# Chloramphenicol acetyltransferase and a three-helix minibinder: a case study in recognition

The target is chloramphenicol acetyltransferase from Bacteroidia, and the binder is a minibinder of 68 residues.

Target sequence: MIHANIFTGGQVEVDESASLNNTKLGDGVKVGRRTTIFGSPQRVLKVGAGTRIGDHSIINGYAAQLTIGERCSIGSFCHFIVDTGPTASADMLKSFPIKEAPISIGNDCLIGHGTMVIAGVTIGDGVFVHPKSFVNADIPPYSIAAGCPAKVIGKVSDQESQI

Starting binder sequence: QKLFGVDLSEFTEAQQNILKYLMKQAKEIIGEEEIRRKYQKAYKKYEKNKDPSALYHELVDLVEEVLQ

Folding the sequences together gives this model.
């Protein structure tokens, strides 16, 4: 719907109902229906080549840098939010200051539908986060994580090779 | 490397490992024959369009649908 300050590579597909601003999309990025992605003029939000973002997700990188790597699959109804503070009176903010911190998602990740990632989280390469997870801490590369709050429950690389 | 009749050689090792994990979980729910049929259908589209990224996301979607 609304697109401002957008930089794209080749063969990018953005659903007409999606809303983007201050965003750089690598080659072959796909953005689903009614998804909202926004950075700021000072901190353009980056999505790496070959990444797909599902429907109805909110990727909010306004207050800090948000970077999503290449070849990721980000599910529907995900919320990535680089700030945590309430919109509140000056007295409330003295007791509960707004936290603004970057989010970084590595390459080759699968972020399951309905997952929330909060300010300051780094997710390494090759991570699978189960659907409906709440990620409030860093996840090492090649991990499987799940839950609210999300915990590492295994490693993707430890799987048997034969099926 | 093949998984249920689908050649995964165009994907990174990390992508392959995630798919293997997901397919193992889905196999326990709907069985090997059904997964193989779904994946081979997606692979036929890839043989025509040669878009590895589209194939990967379709395979992920098929498994995620089963696991919900």
């Amino acid at each position: 719907m609304i697109h401002a300050n957008i930089f794209t590579g080749g063969q990018v597909e953005v659903d007409e109902s999606a809303s983007l601003n201050n965003t750089k999309l690598g080659d072959g990025v796909k953005v689903g229906r009614r998804t909202t992605i926004f950075g700021s003029p000072q901190r353009v939000l980056k999505v790496g080549a070959g990444t797909r973002i599902g429907d109805h997700s909110i990727i909010n990188g306004y207050a800090a840098q948000l970077t999503i790597g290449e070849r990721c699959s980000i599910g529907s109804f995900c919320h990535f939010i680089v700030d945590t503070g309430p919109t509140a009176s000056a007295d409330m903010l003295k007791s509960f200051p707004i936290k603004e911190a970057p989010i970084s998602i590595g390459n080759d990740c699968l972020i399951g539908h309905g997952t929330m990632v909060i300010a300051g989280v780094t997710i390494g390469d090759g991570v699978f986060v189960h659907p409906k997870s709440f990620v409030n801490a860093d996840i090492p590369p090649y991990s499987i994580a799940a839950g609210c709050p999300a915990k590492v429950i295994g490693k993707v690389s430890d799987q048997e090779s034969q099926i | 490397q093949k998984l249920f009749g689908v050649d995964l050689s165009e994907f990174t090792e990390a992508q392959q490992n995630i798919l293997k994990y997901l397919m193992k979980q889905a196999k326990e729910i709907i069985g090997e024959e059904e997964i193989r049929r779904k994946y081979q259908k997606a692979y036929k589209k890839y043989e025509k369009n040669k878009d590895p990224s589209a194939l990967y996301h379709e395979l992920v979607d098929l498994v995620e649908e089963v696991l919900q």

The structures and the effects on binding described here all come from computation; they are reasoned estimates, and none was measured.

## The Thr12 end of helix 1 and the facing side of helix 3

As for p.Thr12His/p.Tyr21Ala/p.Val60Phe, the binder ended up binding far worse, by prediction. In the starting design, Thr12, in the loop before helix 1, hydrogen-bonded to the target's Asp108 and lay against its Arg71. Tyr21 in helix 1 hydrogen-bonded to the target's His130 and covered Phe128 and Ile144, while Val60 in helix 3 rested on Leu110. The mutant's pose was too uncertain to read new contacts from. Losing the Tyr21 ring and hydroxyl may have hurt, but the three edits cannot be separated. The starting design remained the best design so far.

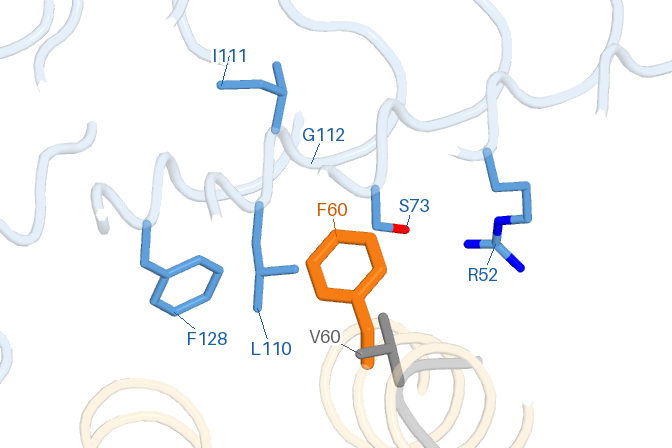
The p.Val60Phe edit near the target's Leu110, Phe128 and Ser73, with the old side chain in gray, the new one in orange and target residues in blue. Here and below, any dashes link polar atoms that lie close in one sampled model; the text goes by what most predictions agree on, which may be fewer bonds.

Relative to the best design so far, p.Thr12Ser/p.His57Ile/p.Asp61Glu made the binder a much poorer predicted binder of the target. Ser12 kept the hydrogen bond to the target's Asp108 but lost the contact with Arg71, and Glu61 preserved the salt bridge to Arg52. His57, in helix 3, had hydrogen-bonded to the backbone of Gly50 and touched Arg52 and Ser73; Ile57 kept only the Arg52 contact. Isoleucine's side chain cannot hydrogen-bond, which may explain part of the loss. The mutant was set aside.

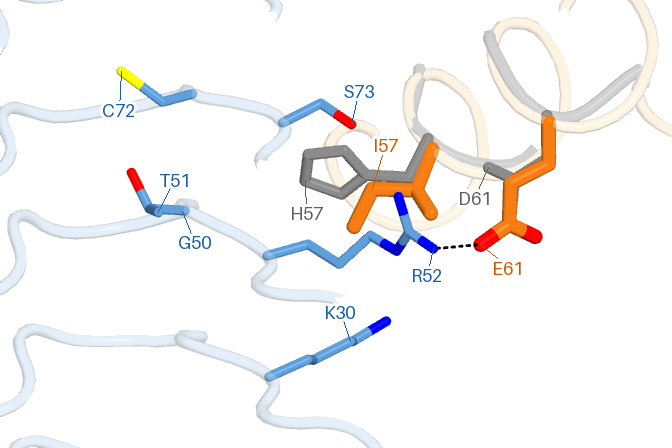
The p.His57Ile and p.Asp61Glu edits beside the target's Gly50, Arg52 and Ser73.

Once p.Ala14Leu was introduced, the predicted interaction between this binder and the target weakened greatly. Ala14, near the start of helix 1, sat against the target's Asp108. Leu14 reached further, touching Asp125, Gly126 and Tyr142 as well, yet the added contacts brought no predicted benefit. The larger side chain was possibly hard to accommodate in a place that suited a methyl group. The edit was not carried forward.

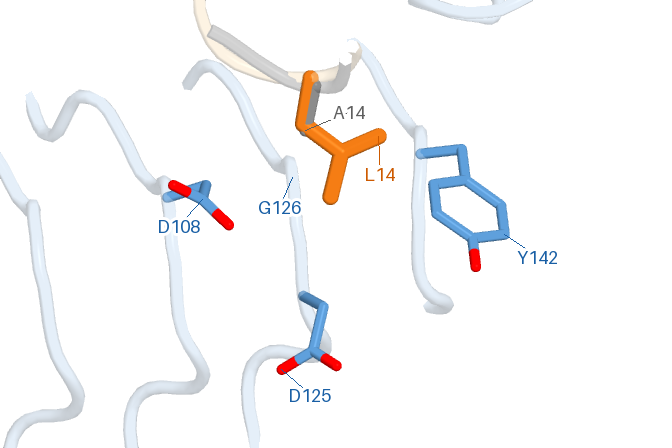
The p.Ala14Leu edit among the target's Asp108, Asp125, Gly126 and Tyr142.

The combination p.Leu3Ala/p.Gln15Arg/p.Asp61Ser left the binder a weaker binder, according to the model. Leu3 had made no steady contact, whereas Ala3 touched the target's Ile163. Arg15, in helix 1, still lay along Arg71 and Asp108 and gained a hydrogen bond to the backbone of Arg71. Ser61, in helix 3, lost the salt bridge to Arg52. That missing charge pair is a plausible reason for the decline, though the edits came together. The starting design still stood.

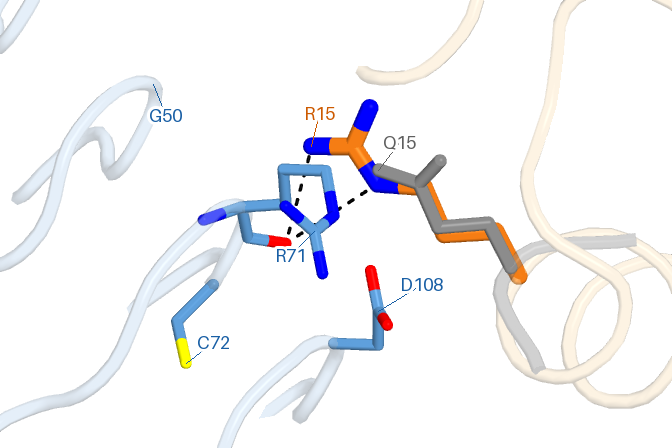
The p.Gln15Arg edit next to the target's Arg71 and Asp108.

## Position 64 and the outer turns of helix 1

Carrying p.Glu64Gln, the binder was probably a stronger binder than the best design so far, on the model's estimate. Glu64, in helix 3, hydrogen-bonded to the backbone of the target's His113 and lay against that residue. Gln64 kept both interactions and also touched Pro131. The two side chains are nearly the same size, so the likely advantage is that a neutral amide is easier to bury than a charged carboxylate. As the only edit in this mutant, it can take the credit. It was kept, and this mutant became the best design so far.

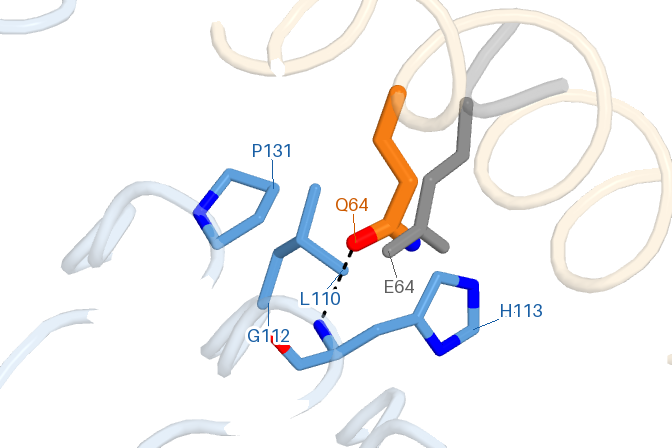
The p.Glu64Gln edit facing the target's His113 and Pro131.

Carrying p.Glu13Lys, the binder was predicted to bind like the best design so far. Glu13, at the start of helix 1, had no steady partner on the target. Lys13 only grazed Glu160; elsewhere, the binder's Lys20 and Tyr21 gained contacts with the target's Ile163 and Gln159. Opposite charges attract, but so slight a contact probably contributed little. The edit was not retained.

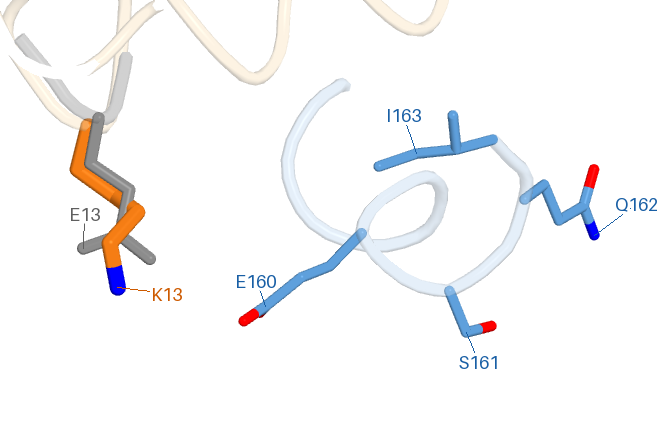
The p.Glu13Lys edit near the target's Glu160 and Ile163.

As for p.Ala14Gly/p.Lys24Arg/p.Val60Ala, the binder ended up binding worse in the prediction. Gly14 merely brushed the target's Asp108, and Ala60 still rested on Leu110. Lys24, on helix 1, had made no steady contact, while Arg24 hydrogen-bonded to the backbone of Gln159 and lay against Gln159 and Gln162. The new arginine contacts did not rescue the mutant, perhaps because positions 14 and 60 had both lost bulk. The p.Glu64Gln design was retained.

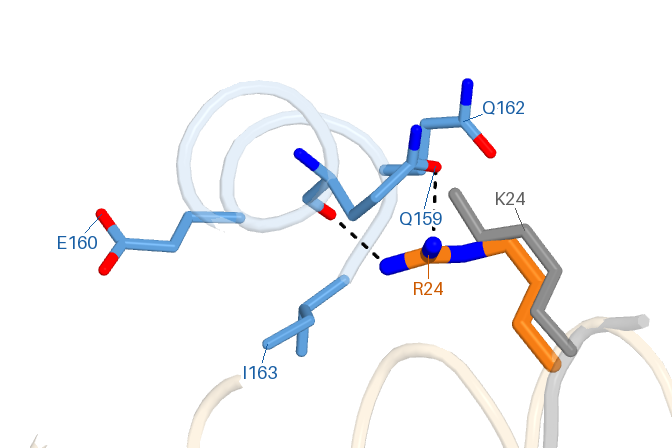
The p.Lys24Arg edit, made alongside two others, near the target's Gln159 and Gln162.

Relative to the best design so far, p.Lys24Arg/p.Tyr43Phe/p.Pro52Ala made the binder a better predicted binder of the target. This time Arg24 hydrogen-bonded to the target's Ser161, where Lys24 had lacked a steady contact. Position 43 in helix 2 and position 52 at the start of helix 3 touched nothing on the target before or after. Arginine offers more hydrogen-bonding groups than lysine, which may have helped, but no mutant tested the three edits separately. All three were carried forward with p.Glu64Gln.

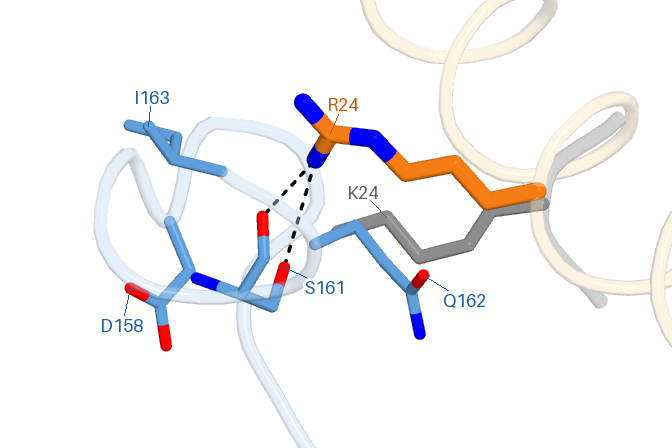
The p.Lys24Arg edit, here with p.Tyr43Phe and p.Pro52Ala, near the target's Ser161.

## The Leu110 and Phe128 surface

Once p.Val60Ala was introduced, the interaction between this binder and the target weakened greatly, as modelled. Ala60 still touched the target's Leu110, as Val60 had. Met23 gained a contact with Ile163, and Arg24 a hydrogen bond to Gln159. Alanine is smaller than valine and probably covered the hydrophobic Leu110 less fully. The edit stood alone, so the predicted loss belongs to it. Val60 stayed.

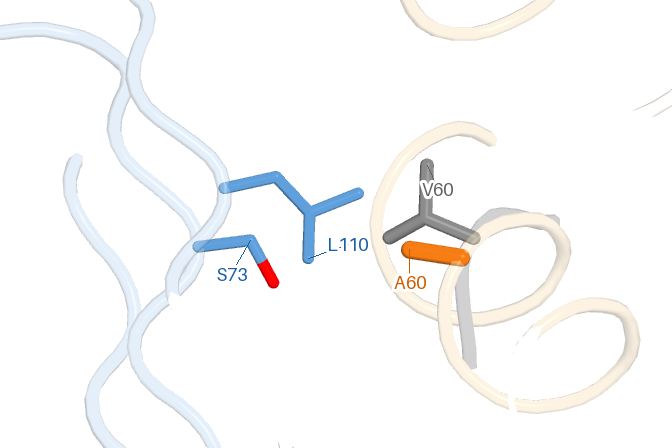
The p.Val60Ala edit over the target's Leu110.

The p.Leu22Val edit left the binder a weaker binder, in the model's estimate. Leu22, in the middle of helix 1, spanned the target's Leu110 and Phe128, whereas Val22 touched only Phe128. The shorter side chain probably gave up useful hydrophobic contact. Leucine was retained.

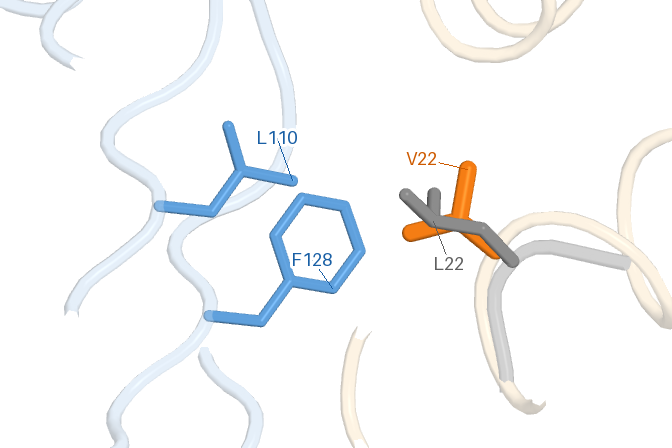
The p.Leu22Val edit between the target's Leu110 and Phe128.

Carrying p.Ala14Gly, the binder was probably a much weaker binder than the best design so far, by computation. Gly14 barely met the target's Asp108. Thr12 also lost its contact with Asp108, Gln15 its hydrogen bond to the backbone of Arg71, and Tyr21 its hydrogen bond to His130. Ile18 and Gln64 gained contacts with Cys109 and Leu110. Glycine loosens helices, which may be why neighboring contacts changed too. Ala14 was kept.

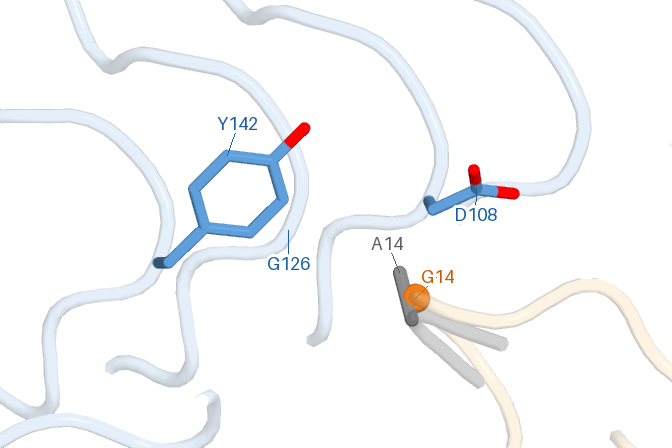
The p.Ala14Gly edit near the target's Asp108 and Tyr142.

Carrying p.Ala14Gly/p.Asn17Asp/p.Asp51Glu, the binder was predicted to bind far worse than the best design so far. Gly14 again made only slight contact with the target's Asp108. Asn17, in helix 1, had rested on Val156, but Asp17 just skimmed Val156 and Ser157. Residue 51, in the loop before helix 3, grazed Lys30 as either acid. Tyr21 again lost its hydrogen bond to His130. A charged aspartate probably suits the hydrophobic Val156 poorly, but p.Ala14Gly was already costly alone. Nothing was carried forward.

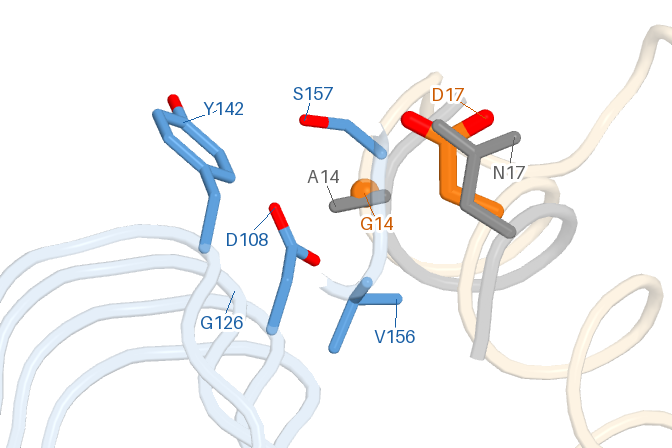
The p.Asn17Asp and p.Ala14Gly edits near the target's Val156, Ser157 and Asp108.

As for p.Leu22Phe, the binder ended up binding far worse in the computed ranking. Phe22 touched both Leu110 and Phe128 of the target, just as Leu22 had, and Tyr21 gained a contact with His130. The contacts alone therefore do not explain the result; the bulkier ring may simply have fitted less well. Leu22 remained in place.

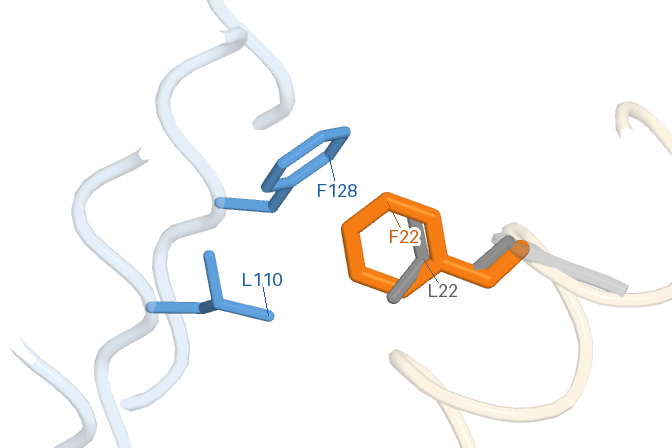
The p.Leu22Phe edit against the target's Leu110 and Phe128.

## Polar and charged replacements around the core

Relative to the best design so far, p.Leu22Gln/p.Asp51Met/p.Asp61Tyr made the binder a far poorer binder of the target, the model suggested. Before the edits, Leu22 covered the target's Leu110 and Phe128, Asp51 only grazed Lys30, and Asp61 formed a salt bridge with Arg52. The model settled on no reliable placement for the mutant, so its contacts cannot be compared. Tyrosine cannot replace aspartate's negative charge opposite Arg52, one possible cause among three edits. The mutant was dropped.

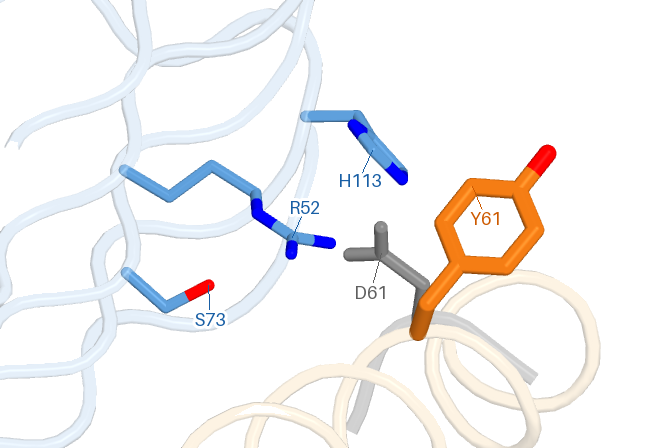
The p.Asp61Tyr edit near the target's Arg52, Ser73 and His113.

Once p.Leu22Lys/p.Glu28Asp/p.Glu65Ala was introduced, the predicted interaction between this binder and the target weakened greatly. Lys22 still lay across the target's Leu110 and Phe128. Residues 28 and 65 made no steady contact before or after. Ile18 lost its contact with Phe128, His57 its hydrogen bond to Ser73, and Gln64 hydrogen-bonded to His113 itself rather than to its backbone. A charged amine probably pays a price on such a hydrophobic surface, though the edits were not tested apart. The best design so far was unchanged.

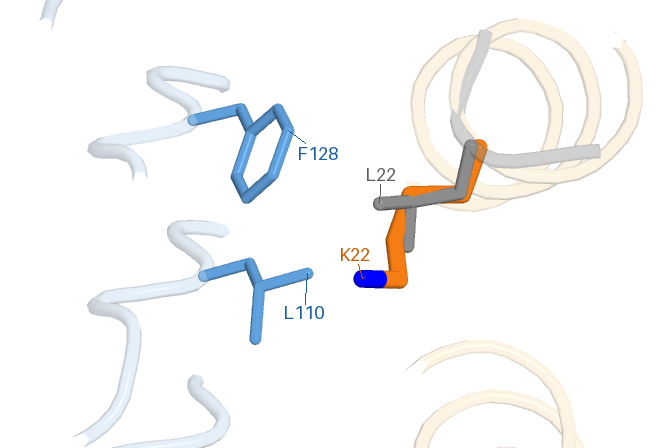
The p.Leu22Lys edit across the target's Leu110 and Phe128.

The edits p.Ile18Val/p.Arg24Ala/p.Ser53Val left the binder a much weaker binder, by prediction. Ile18, in helix 1, had touched the target's Leu110, Phe128 and Val156; Arg24 had hydrogen-bonded to Ser161; and Ser53, in helix 3, had only skimmed Gly50. No dependable pose emerged for the mutant. Alanine cannot replace arginine's side-chain hydrogen bond, but the share of each edit is unknown. The mutant was rejected.

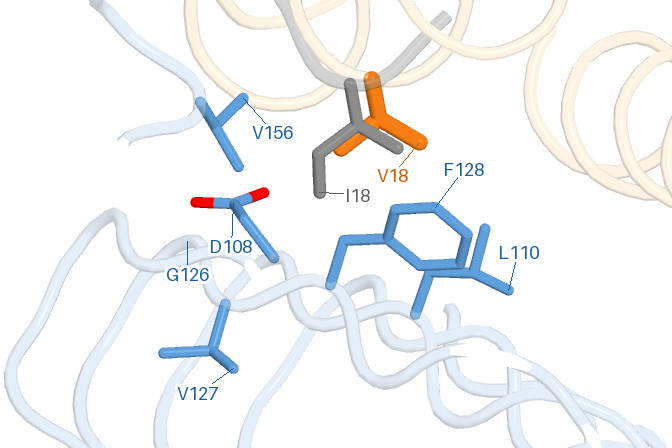
The p.Ile18Val edit near the target's Leu110, Phe128 and Val156.

## The His113 edge and the far end of helix 1

Carrying p.Gln15Met/p.Gln64Leu/p.Gln68Met, the binder was probably a weaker binder than the best design so far, as computed. Met15 touched the target's Arg71 and Asp108 but lost the hydrogen bond to the backbone of Arg71. Leu64 gave up the one to the backbone of His113 while spreading over Leu110, His113, Phe128 and Pro131. Met68, at the binder's tail, added His113 to its existing contact with Pro131. The extra hydrophobic contact perhaps did not repay the lost hydrogen bonds. The glutamines were kept.

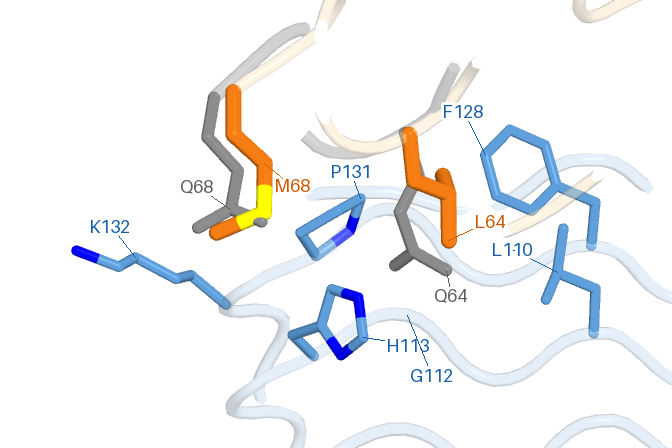
The p.Gln64Leu and p.Gln68Met edits near the target's Leu110, His113, Phe128 and Pro131.

Carrying p.Arg24Asn, the binder was predicted to bind worse than the best design so far. Asn24 exchanged the hydrogen bond to the target's Ser161 for one to the backbone of Glu160, and Tyr21 gained a contact with Gln159. Asparagine is shorter and uncharged, so it may have been a less effective partner here. Arg24 was retained.

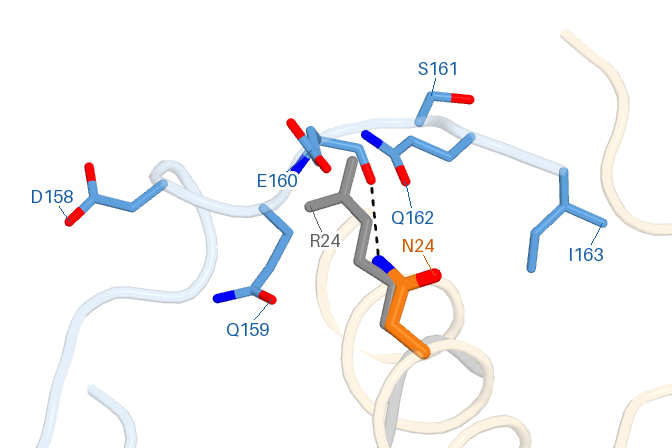
The p.Arg24Asn edit near the target's Glu160 and Ser161.

## The best design overall

The best design overall carried p.Glu64Gln together with p.Lys24Arg/p.Tyr43Phe/p.Pro52Ala. It was predicted to bind far better than the starting design, with a confidently modelled interface.

Final binder sequence: QKLFGVDLSEFTEAQQNILKYLMRQAKEIIGEEEIRRKYQKAFKKYEKNKDASALYHELVDLVQEVLQ

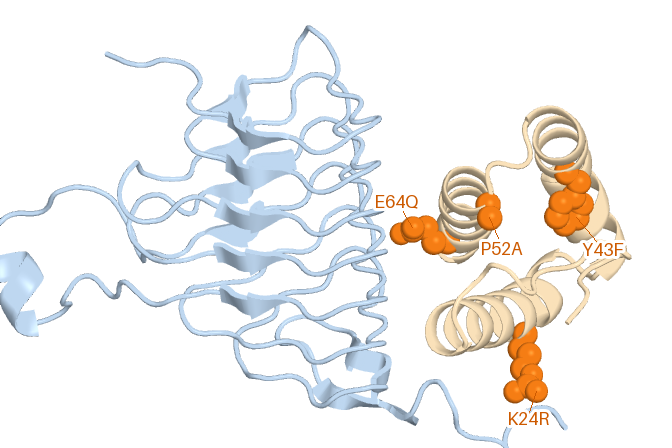
The whole final complex, with the target in pale blue, the binder in pale orange and the side chains that differ from the start as orange spheres.

## What this target wants from a binder

The predictions favor a hydrophobic center on the target's Leu110 and Phe128, covered by side chains of the right size. Leucine was best at position 22: valine and phenylalanine each did worse alone, and glutamine and lysine did worse in company. Valine was preferred to alanine at position 60; phenylalanine was tried there only in a losing combination. Ile18 belongs to the same surface, but its one replacement was never isolated.

Position 14 favors alanine, small but not absent, since both leucine and glycine were predicted to be costly alone. Around this center, polar partners matter. Position 64 favors a neutral glutamine that hydrogen-bonds to the backbone of His113. Position 24 favors arginine over asparagine, while its advantage over lysine is less certain because that gain was shared with two other edits.

Thr12, Gln15, Tyr21, His57 and Asp61 also supply polar contacts, including Asp61's salt bridge with Arg52. Keeping them is the cautious choice, although they were changed only in combinations. The predictions advise against putting charge on the hydrophobic center, trading hydrogen bonds for greasy bulk, or judging an edit by its number of contacts alone.